The starting design was a 94-residue minibinder that rested two helices against a bacterial DUF4435 domain-containing protein. All structures and binding effects described here were predicted by computation, and none was measured experimentally.

Target sequence: MAPRTEIIKSKLLLAEGADTFYFFRAACEAFSVDDVQVMDFGGIKDLTTYLKALPLFPGYDKVDTIVIARDAEKNPSTAVSNVKRSLRQMDLPVPLDPFEFEGAAPRVAFVIFPGFRADAKDNTILSAGTLEDLCLEIVRDNTTFECVDQYLECLRSKGRKITRPHKTKLHSYLAGENDFVGLKIGEASRVGAWDWNHIRLTPFKDVIRAM

Starting design: NEEARRFKERFQEFLRDLFENDDDGDDDEDDFRGFVRLVFQLLEARREYFERKARENGESPDVFDFDFLPADDFSSSERELLRAALAQLRQALQ

Folding the sequences together gives this model.
């Protein structure tokens, strides 16, 4: 499953992990974007190490655009600061805000899952969370989600501790769909699990299209 | 050829810089697996690139055979071996 490619396109989207890699490959296909190369930097805690290796890949000298994608986790401000620090350490352009491009050689942006808070005006405040949370937001209006919540509540009532509630919830949802049972998020992305026109995807779509 | 020689020099410099700036020792299994995967991805990409260029020019390929370990299956012994091999490479660069 790990990608094995030289750099063959001028626009790179650096994804954290296999699920995010396949999510963005499916996104590019859905958005009719074919000039972006998605690369997986997962399995390394320090983005700086991957960025140091990137110029050693054949084809790097034709790269004119880099987008970095990572989770906000518990603290979006920390995630933003960490990406900015890695970019500064590599003397790459450092965008002032997420989802915005900076510089010209290369142009650089970074995106943060799950994106902006739904209750914030003007896309100004990042939500804590992960890719799983974005996917949950996309599917949360599906009527089967009430069943998922009931199932989890039943488990809790029987003493089960749910240590990863968002991942559990998303996979329970997928298991309830015949076409998606047993799929990882990346696999589900490939077979149409997400409505790519969902409003929560707009900031990501805008960045991908601007690459 | 000259391009392959330059890549080898830059790759050695990358490894040297990585070892000098590694503060946490890299003993976490997930971190080590990620590092090994990156190294194999880089070396495999360079091998494929040089083989393709040689084919385009009707030449025998320059050989960067860095087939250390499969990226998908690392035992504790395999991780220790790769760490030792990288340490030996670092030593040779000094």
């Amino acid at each position: 499953m790990a990608p094995r490619t030289e750099i063959i396109k001028s626009k790179l989207l650096l994804a954290e992990g296999a699920d995010t890699f396949y999510f963005f490959r499916a996104a590019c296909e859905a958005f009719s974007v074919d000039d972006v190369q998605v690369m997986d930097f997962g399995g390394i805690k320090d983005l700086t190490t991957y960025l140091k290796a990137l110029p050693l890949f054949p084809g790097y000298d034709k790269v004119d655009t880099i987008v970095i994608a990572r989770d906000a986790e518990k603290n979006p401000s920390t995630a933003v600061s960490n990406v900015k620090r890695s970019l500064r350490q590599m003397d790459l352009p450092v965008p002032l805000d997420p989802f915005e491009f900076e510089g010209a050689a290369p142009r650089v942006a970074f995106v943060i899952f799950p994106g902006f808070r739904a209750d914030a005006k003007d896309n100004t405040i990042l939500s804590a969370g992960t890719l799983e949370d974005l996917c949950l937001e996309i599917v949360r209006d599906n009527t089967t989600f009430e069943c998922v919540d009931q199932y989890l509540e039943c488990l809790r009532s029987k003493g089960r501790k749910i240590t990863r509630p968002h991942k559990t919830k998303l996979h329970s949802y997928l298991a309830g769909e015949n076409d998606f049972v047993g799929l990882k998020i990346g696999e589900a992305s490939r077979v149409g699990a997400w409505d790519w026109n969902h409003i929560r995807l707009t900031p990501f779509k805008d960045v991908i299209r601007a690459m | 050829n000259e391009e392959a020689r330059r890549f080898k020099e830059r790759f050695q410099e990358f490894l040297r810089d990585l070892f000098e700036n590694d503060d946490d020792g890299d003993d976490d299994e997930d971190d080590f697996r990620g590092f090994v995967r990156l190294v194999f991805q880089l070396l495999e990409a360079r091998r494929e690139y040089f083989e393709r260029k040689a084919r385009e020019n009707g030449e025998s390929p320059d050989v960067f055979d860095f087939d250390f370990l499969p990226a998908d299956d690392f035992s504790s012994s395999e991780r220790e071996l790769l760490r030792a091999a990288l340490a030996q490479l670092r030593q040779a660069l000094q």

Helix 1 laid Arg10, Phe14 and Leu18 along the target helix bearing Thr49, Lys52, Ala53 and Leu56. Helix 2 covered that helix and the adjoining target loop at Phe57 and Pro58, using Leu38, Gln41, Leu42, Ala45, Arg46 and Tyr49. Around this largely nonpolar patch, binder Asp17, Asp31 and Arg52 formed salt bridges with target Lys52, Lys45 and Glu6, respectively.

## Trial 1

Asp17Glu with Gly34Phe was predicted to be tolerated, without benefit, so the starting design remained the running best. The longer acid in helix 1 lost the salt bridge to target Lys52, while the new ring in helix 2 packed against target Phe41, Gly42 and Asp46. The lost bridge, and a new approach of binder Asp31 to the like-charged target Asp46, may have offset that packing.

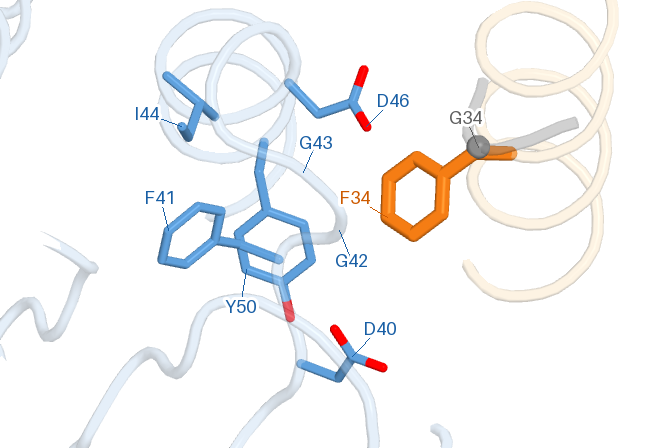
Gly34Phe near target Phe41, Gly42 and Asp46, with the old residue gray, the new orange and the target blue. Dashes in these pictures mark polar contacts in a single prediction; the text counts only contacts that most of the models share.

## Trial 2

Leu18Phe, Asp31Gln and Leu42Ser were together predicted to be severely damaging. Leu18 had touched target Thr49, Asp31 had paired with target Lys45, and Leu42 had covered target Leu56 and Phe57. No reliable pose emerged to show new contacts, but losing both a charge and nonpolar cover was a plausible cause.

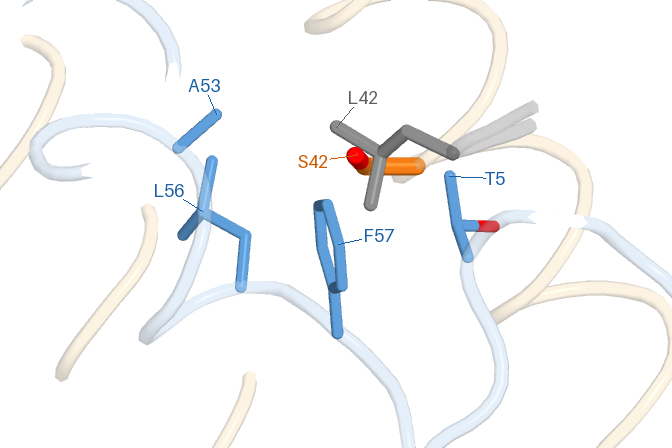
Leu42Ser beside target Leu56 and Phe57.

## Trial 3

Combining Arg10Ile, Asn21Arg and Asp30Gln was predicted to be highly damaging, and left the binder's placement uncertain. In helix 1, Arg10 had leaned on target Leu56, which the shorter isoleucine may not have reached. Asn21 had only grazed target Lys52 and Asp30 had no steady partner, so the contacts hardly explained so large a loss.

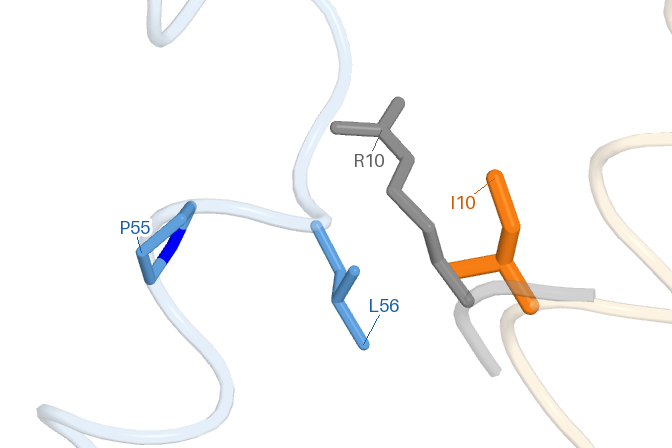
Arg10Ile beside target Pro55 and Leu56.

## Trial 4

Phe7Leu, Arg37Phe and Leu38Tyr were predicted to do heavy damage. Of the three original residues, only Leu38 had been closely engaged, sitting among target Thr49, Tyr50, Ala53 and Phe57. Tyrosine may have been too bulky there, although the variant could not be placed well enough to tell.

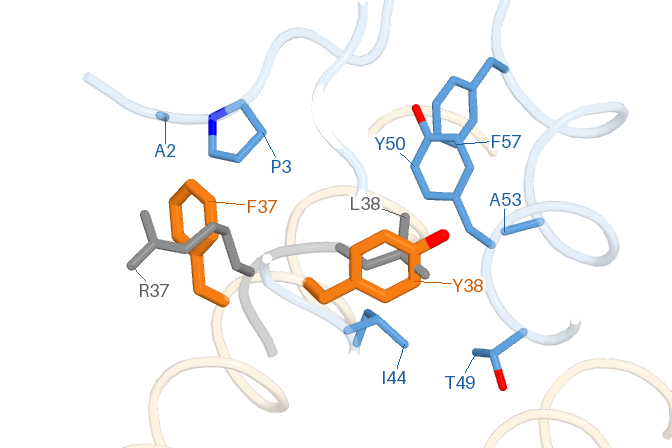
Leu38Tyr and Arg37Phe with target Thr49, Tyr50, Ala53 and Phe57.

## Trial 5

The helix 2 mutations Asp31Ser, Leu42Ile and Arg46Tyr were predicted to be strongly damaging, with no dependable pose. Serine removed the charge facing target Lys45, and isoleucine reshaped the side chain over target Leu56 and Phe57. Arg46 had hydrogen-bonded to the backbone of target Leu56 and lain against target Pro58. The three effects could not be separated.

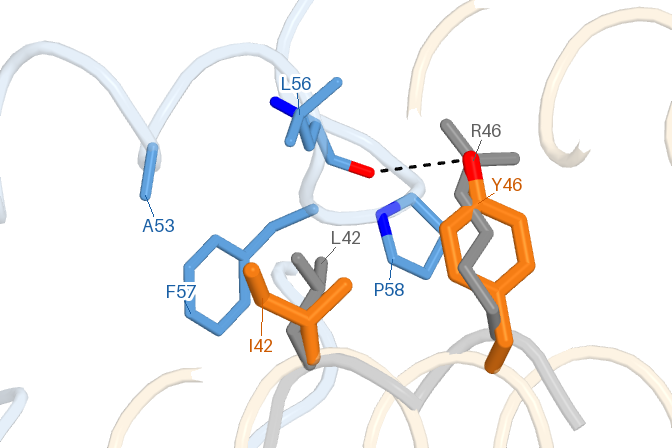
Arg46Tyr and Leu42Ile near target Leu56, Phe57 and Pro58.

## Trial 6

For Asp30Thr, Ala45Gln and Arg46Met, the predicted effect was very damaging. The small Ala45 had fitted against target Thr5, Phe57 and Pro58, where glutamine may have lacked room. Methionine could not supply arginine's hydrogen bond to target Leu56. The new contacts remained unresolved.

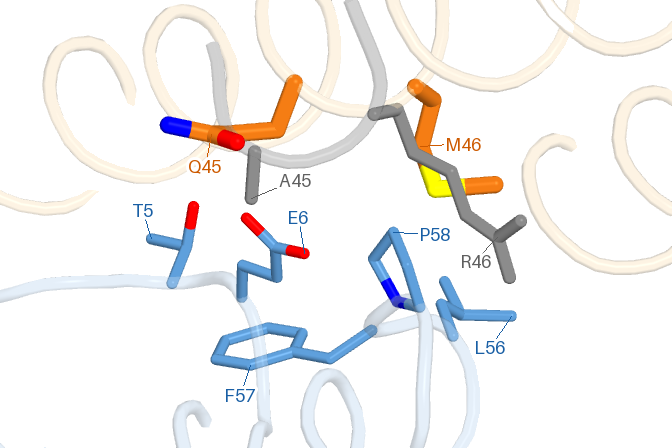
Ala45Gln and Arg46Met near target Thr5, Phe57 and Pro58.

## Trial 7

Asp31Ile with Arg46Pro was predicted to be severely damaging and gave no trustworthy complex. Neither new side chain could keep the polar links to target Lys45 and Leu56. Proline, which lacks a backbone amide hydrogen, may also have distorted helix 2.

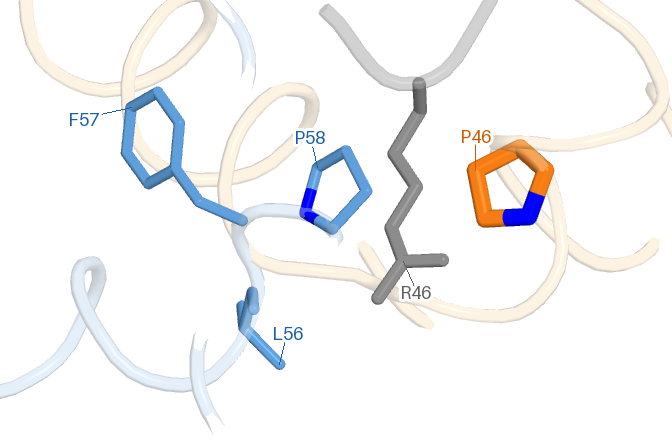
Arg46Pro, laid onto the running best's pose, with target Leu56, Phe57 and Pro58.

## Trial 8

Phe11Thr and Leu42His were predicted to be a highly damaging pair. Phe11 in helix 1 had merely brushed target Leu56, whereas Leu42 had packed against both it and target Phe57. The new arrangement was uncertain, but a polar histidine ring probably suited that surface poorly.

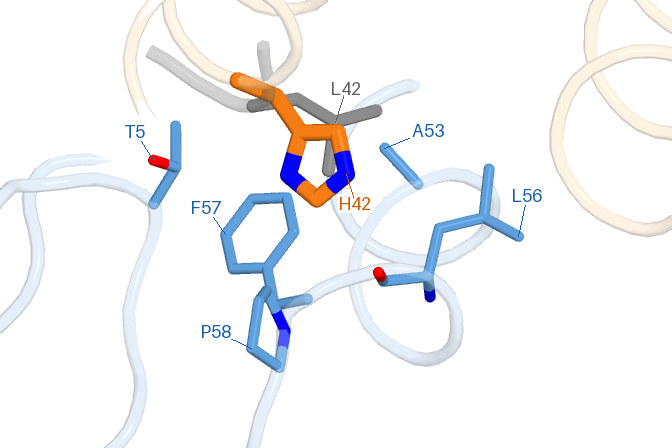
Leu42His beside target Ala53, Leu56 and Phe57.

## Trial 9

Introducing Gln41Arg and Leu42Phe was predicted to be strongly damaging. Both original residues had rested on target Phe57, and the variant found no convincing pose. Because phenylalanine kept position 42 nonpolar, excess bulk or the added charge at position 41 seemed the likelier problem.

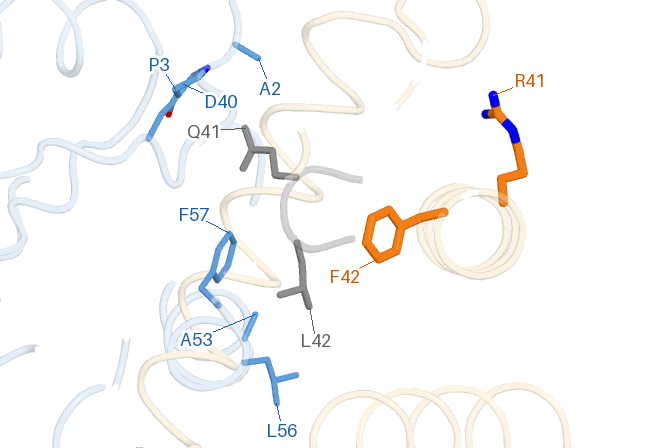
Gln41Arg and Leu42Phe, overlaid on the running best's pose, with target Asp40, Leu56 and Phe57.

## Trial 10

Phe14Ser with Asp28Glu was predicted to be very damaging, leaving the binding geometry undefined. Phe14 had spanned target Lys52, Ala53 and Leu56, while Asp28 had scarcely reached target Lys45. Loss of the broad aromatic surface was the more probable explanation.

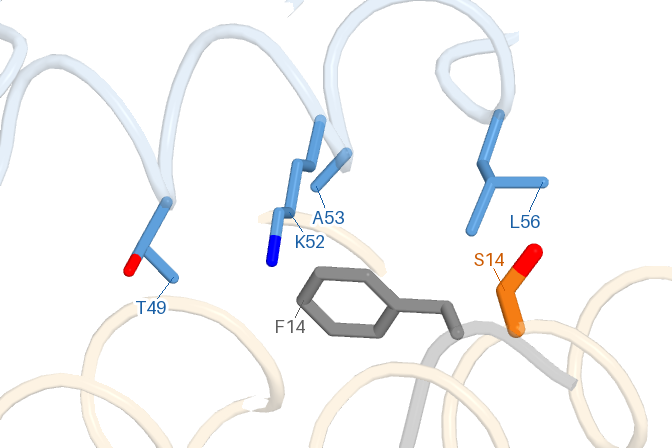
Phe14Ser facing target Lys52, Ala53 and Leu56.

## Trial 11

Together, Phe14Pro, Gln41Asp and Arg52Val were predicted to cause severe damage. They removed the ring over target Ala53 and Leu56, put a charge where glutamine had met target Phe57, and took away the partner of target Glu6. Proline may also have disrupted helix 1. No reliable pose distinguished these possibilities.

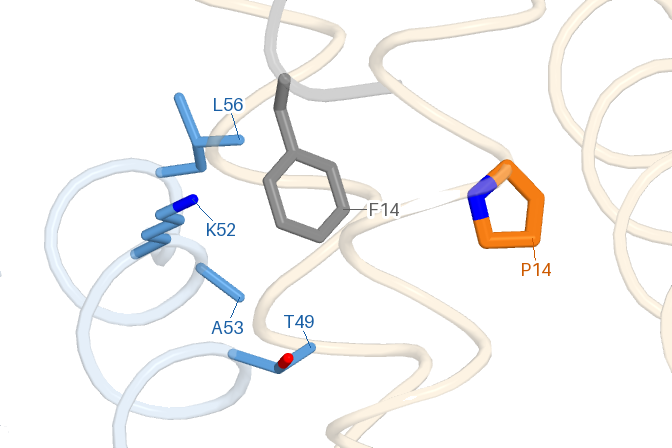
Phe14Pro, superposed on the running best's pose, with target Lys52, Ala53 and Leu56.

## Trial 12

Leu42Ile with Ala71Glu was predicted to be advantageous, and both mutations entered the running best. Ile42 kept leucine's packing on target Leu56 and Phe57, while loop position 71 had no steady target contact before or after. Binder Arg10 lost its packing on target Leu56, so the contacts did not explain the gain. The result suggested that isoleucine alone had not caused the damage in trial 5.

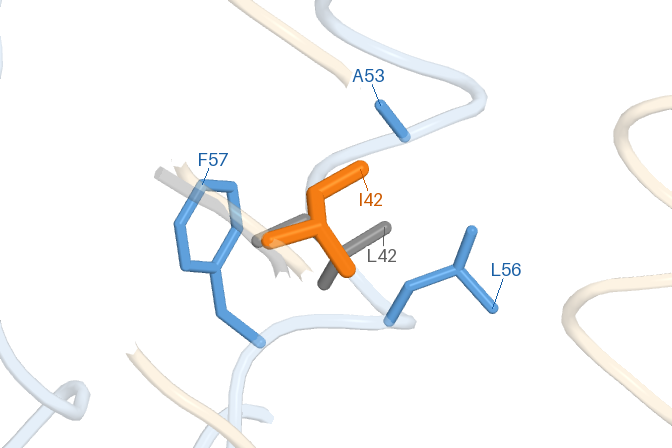
Leu42Ile beside target Ala53, Leu56 and Phe57.

## Trial 13

Against the new running best, Asp31Ser, Arg46Asn and Lys53Tyr were predicted to be highly damaging. Asp31 had touched target Lys45, and Lys53 had no lasting target contact. Asparagine may have been too short to reach target Leu56 and Pro58 as arginine had, though the variant's pose was too uncertain to confirm this.

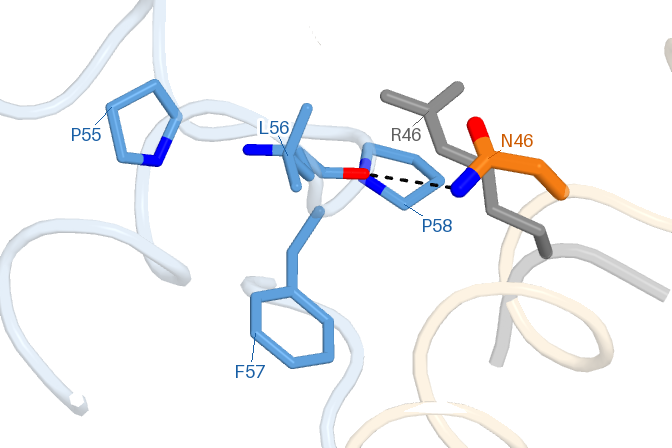
Arg46Asn near target Leu56 and Pro58.

## Trial 14

Asp22Ala and Pro70Asn in loops, with Leu86Lys in helix 3, were predicted to be advantageous and were carried forward. None of these positions steadily contacted the target in either form. Elsewhere, binder Arg37 gained a salt bridge to target Asp40, and binder Phe7 settled on target Leu56. Binder Leu38 left target Phe57 and renewed its packing on target Thr49. The benefit was probably indirect, perhaps through a shift in how the helices sat.

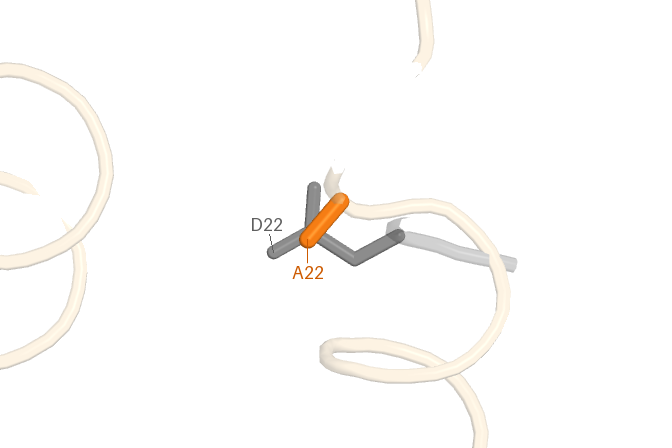
Asp22Ala, with no target residue close enough to draw.

## Trial 15

Arg37Met, Arg46Leu and Arg52Lys were predicted to be strongly damaging, with no credible placement on the target. Methionine could keep neither the salt bridge to target Asp40 nor a hydrogen bond to the backbone of target Gly42. Leucine gave up the hydrogen bond to target Leu56, while lysine retained the charge facing target Glu6 with less reach. These polar changes may have added up.

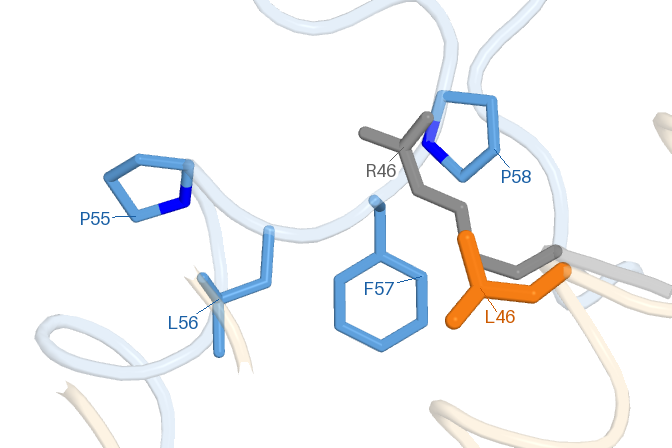
Arg46Leu near target Leu56 and Pro58.

## Trial 16

Phe35Asn, Glu44Leu and Arg46Ile, all in helix 2, were predicted to be advantageous and joined the running best. Position 35 still only skimmed target Thr49, but Leu44 packed against target Thr5, which glutamate had hardly reached. Ile46 stayed on target Pro58 without the hydrogen bond to target Leu56. That bond was therefore dispensable here, and its loss was a doubtful explanation for the earlier damage.

Binder Gln41 and Glu48 gained hydrogen bonds to the target backbone at Asp40 and Thr5, respectively, and Glu48 also packed against that threonine. These gains may have outweighed the contacts lost between binder Phe7, Arg37 and Leu38 and target Leu56, Gly42 and Ile44, respectively.

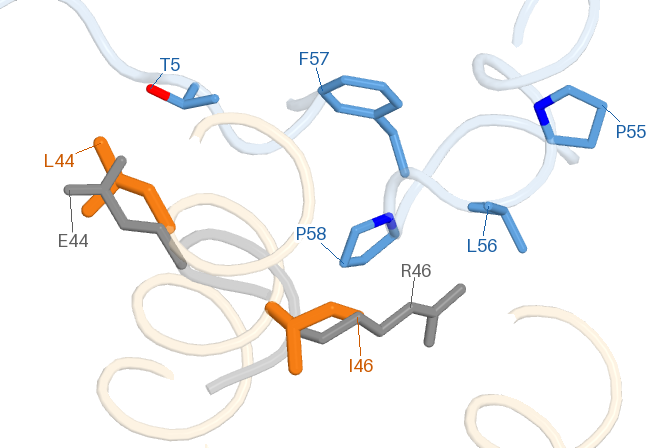
Arg46Ile and Glu44Leu with target Thr5, Leu56 and Pro58.

## The final design

The design from trial 16 was the best overall and was predicted to be far better than the start. It carried Asp22Ala, Phe35Asn, Leu42Ile, Glu44Leu, Arg46Ile, Pro70Asn, Ala71Glu and Leu86Lys.

Final sequence: NEEARRFKERFQEFLRDLFENADDGDDDEDDFRGNVRLVFQILLAIREYFERKARENGESPDVFDFDFLNEDDFSSSERELLRAAKAQLRQALQ

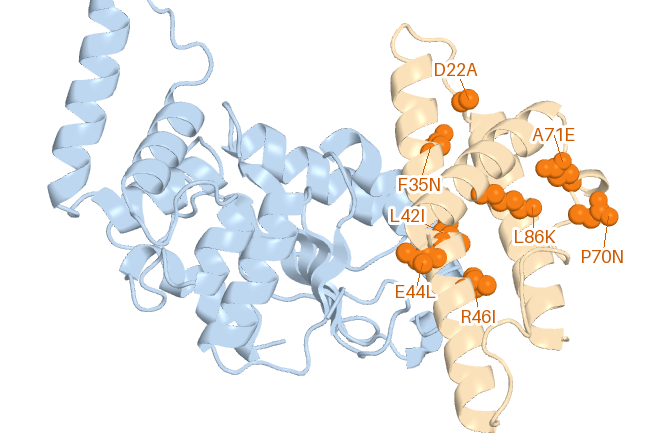
The final complex, with the target pale blue, the binder pale orange and side chains that differ from the start as orange spheres.

The predictions favored a closely fitted nonpolar face: an aromatic ring at binder position 14 over target Lys52, Ala53 and Leu56, leucine at 38 against target Thr49, Tyr50 and Ala53, and a medium aliphatic residue at 42 on target Leu56 and Phe57. Binder Leu44, a small Ala45, Ile46 and Tyr49 extended that face across target Thr5 and Pro58.

Around it, the favored design placed acids at 17 and 30 opposite target Lys52 and Lys45, with Asp30 taking over from Asp31, and arginine at 52 opposite target Glu6. Binder Arg10, Gln41 and Glu48 hydrogen-bonded to the target backbone.

The predictions disfavored combinations that removed the ring at 14, enlarged 38 or 45, made 42 polar or aromatic, neutralized 31, or put proline in either contact helix. Because every trial combined mutations, each of these single-position preferences remained an inference.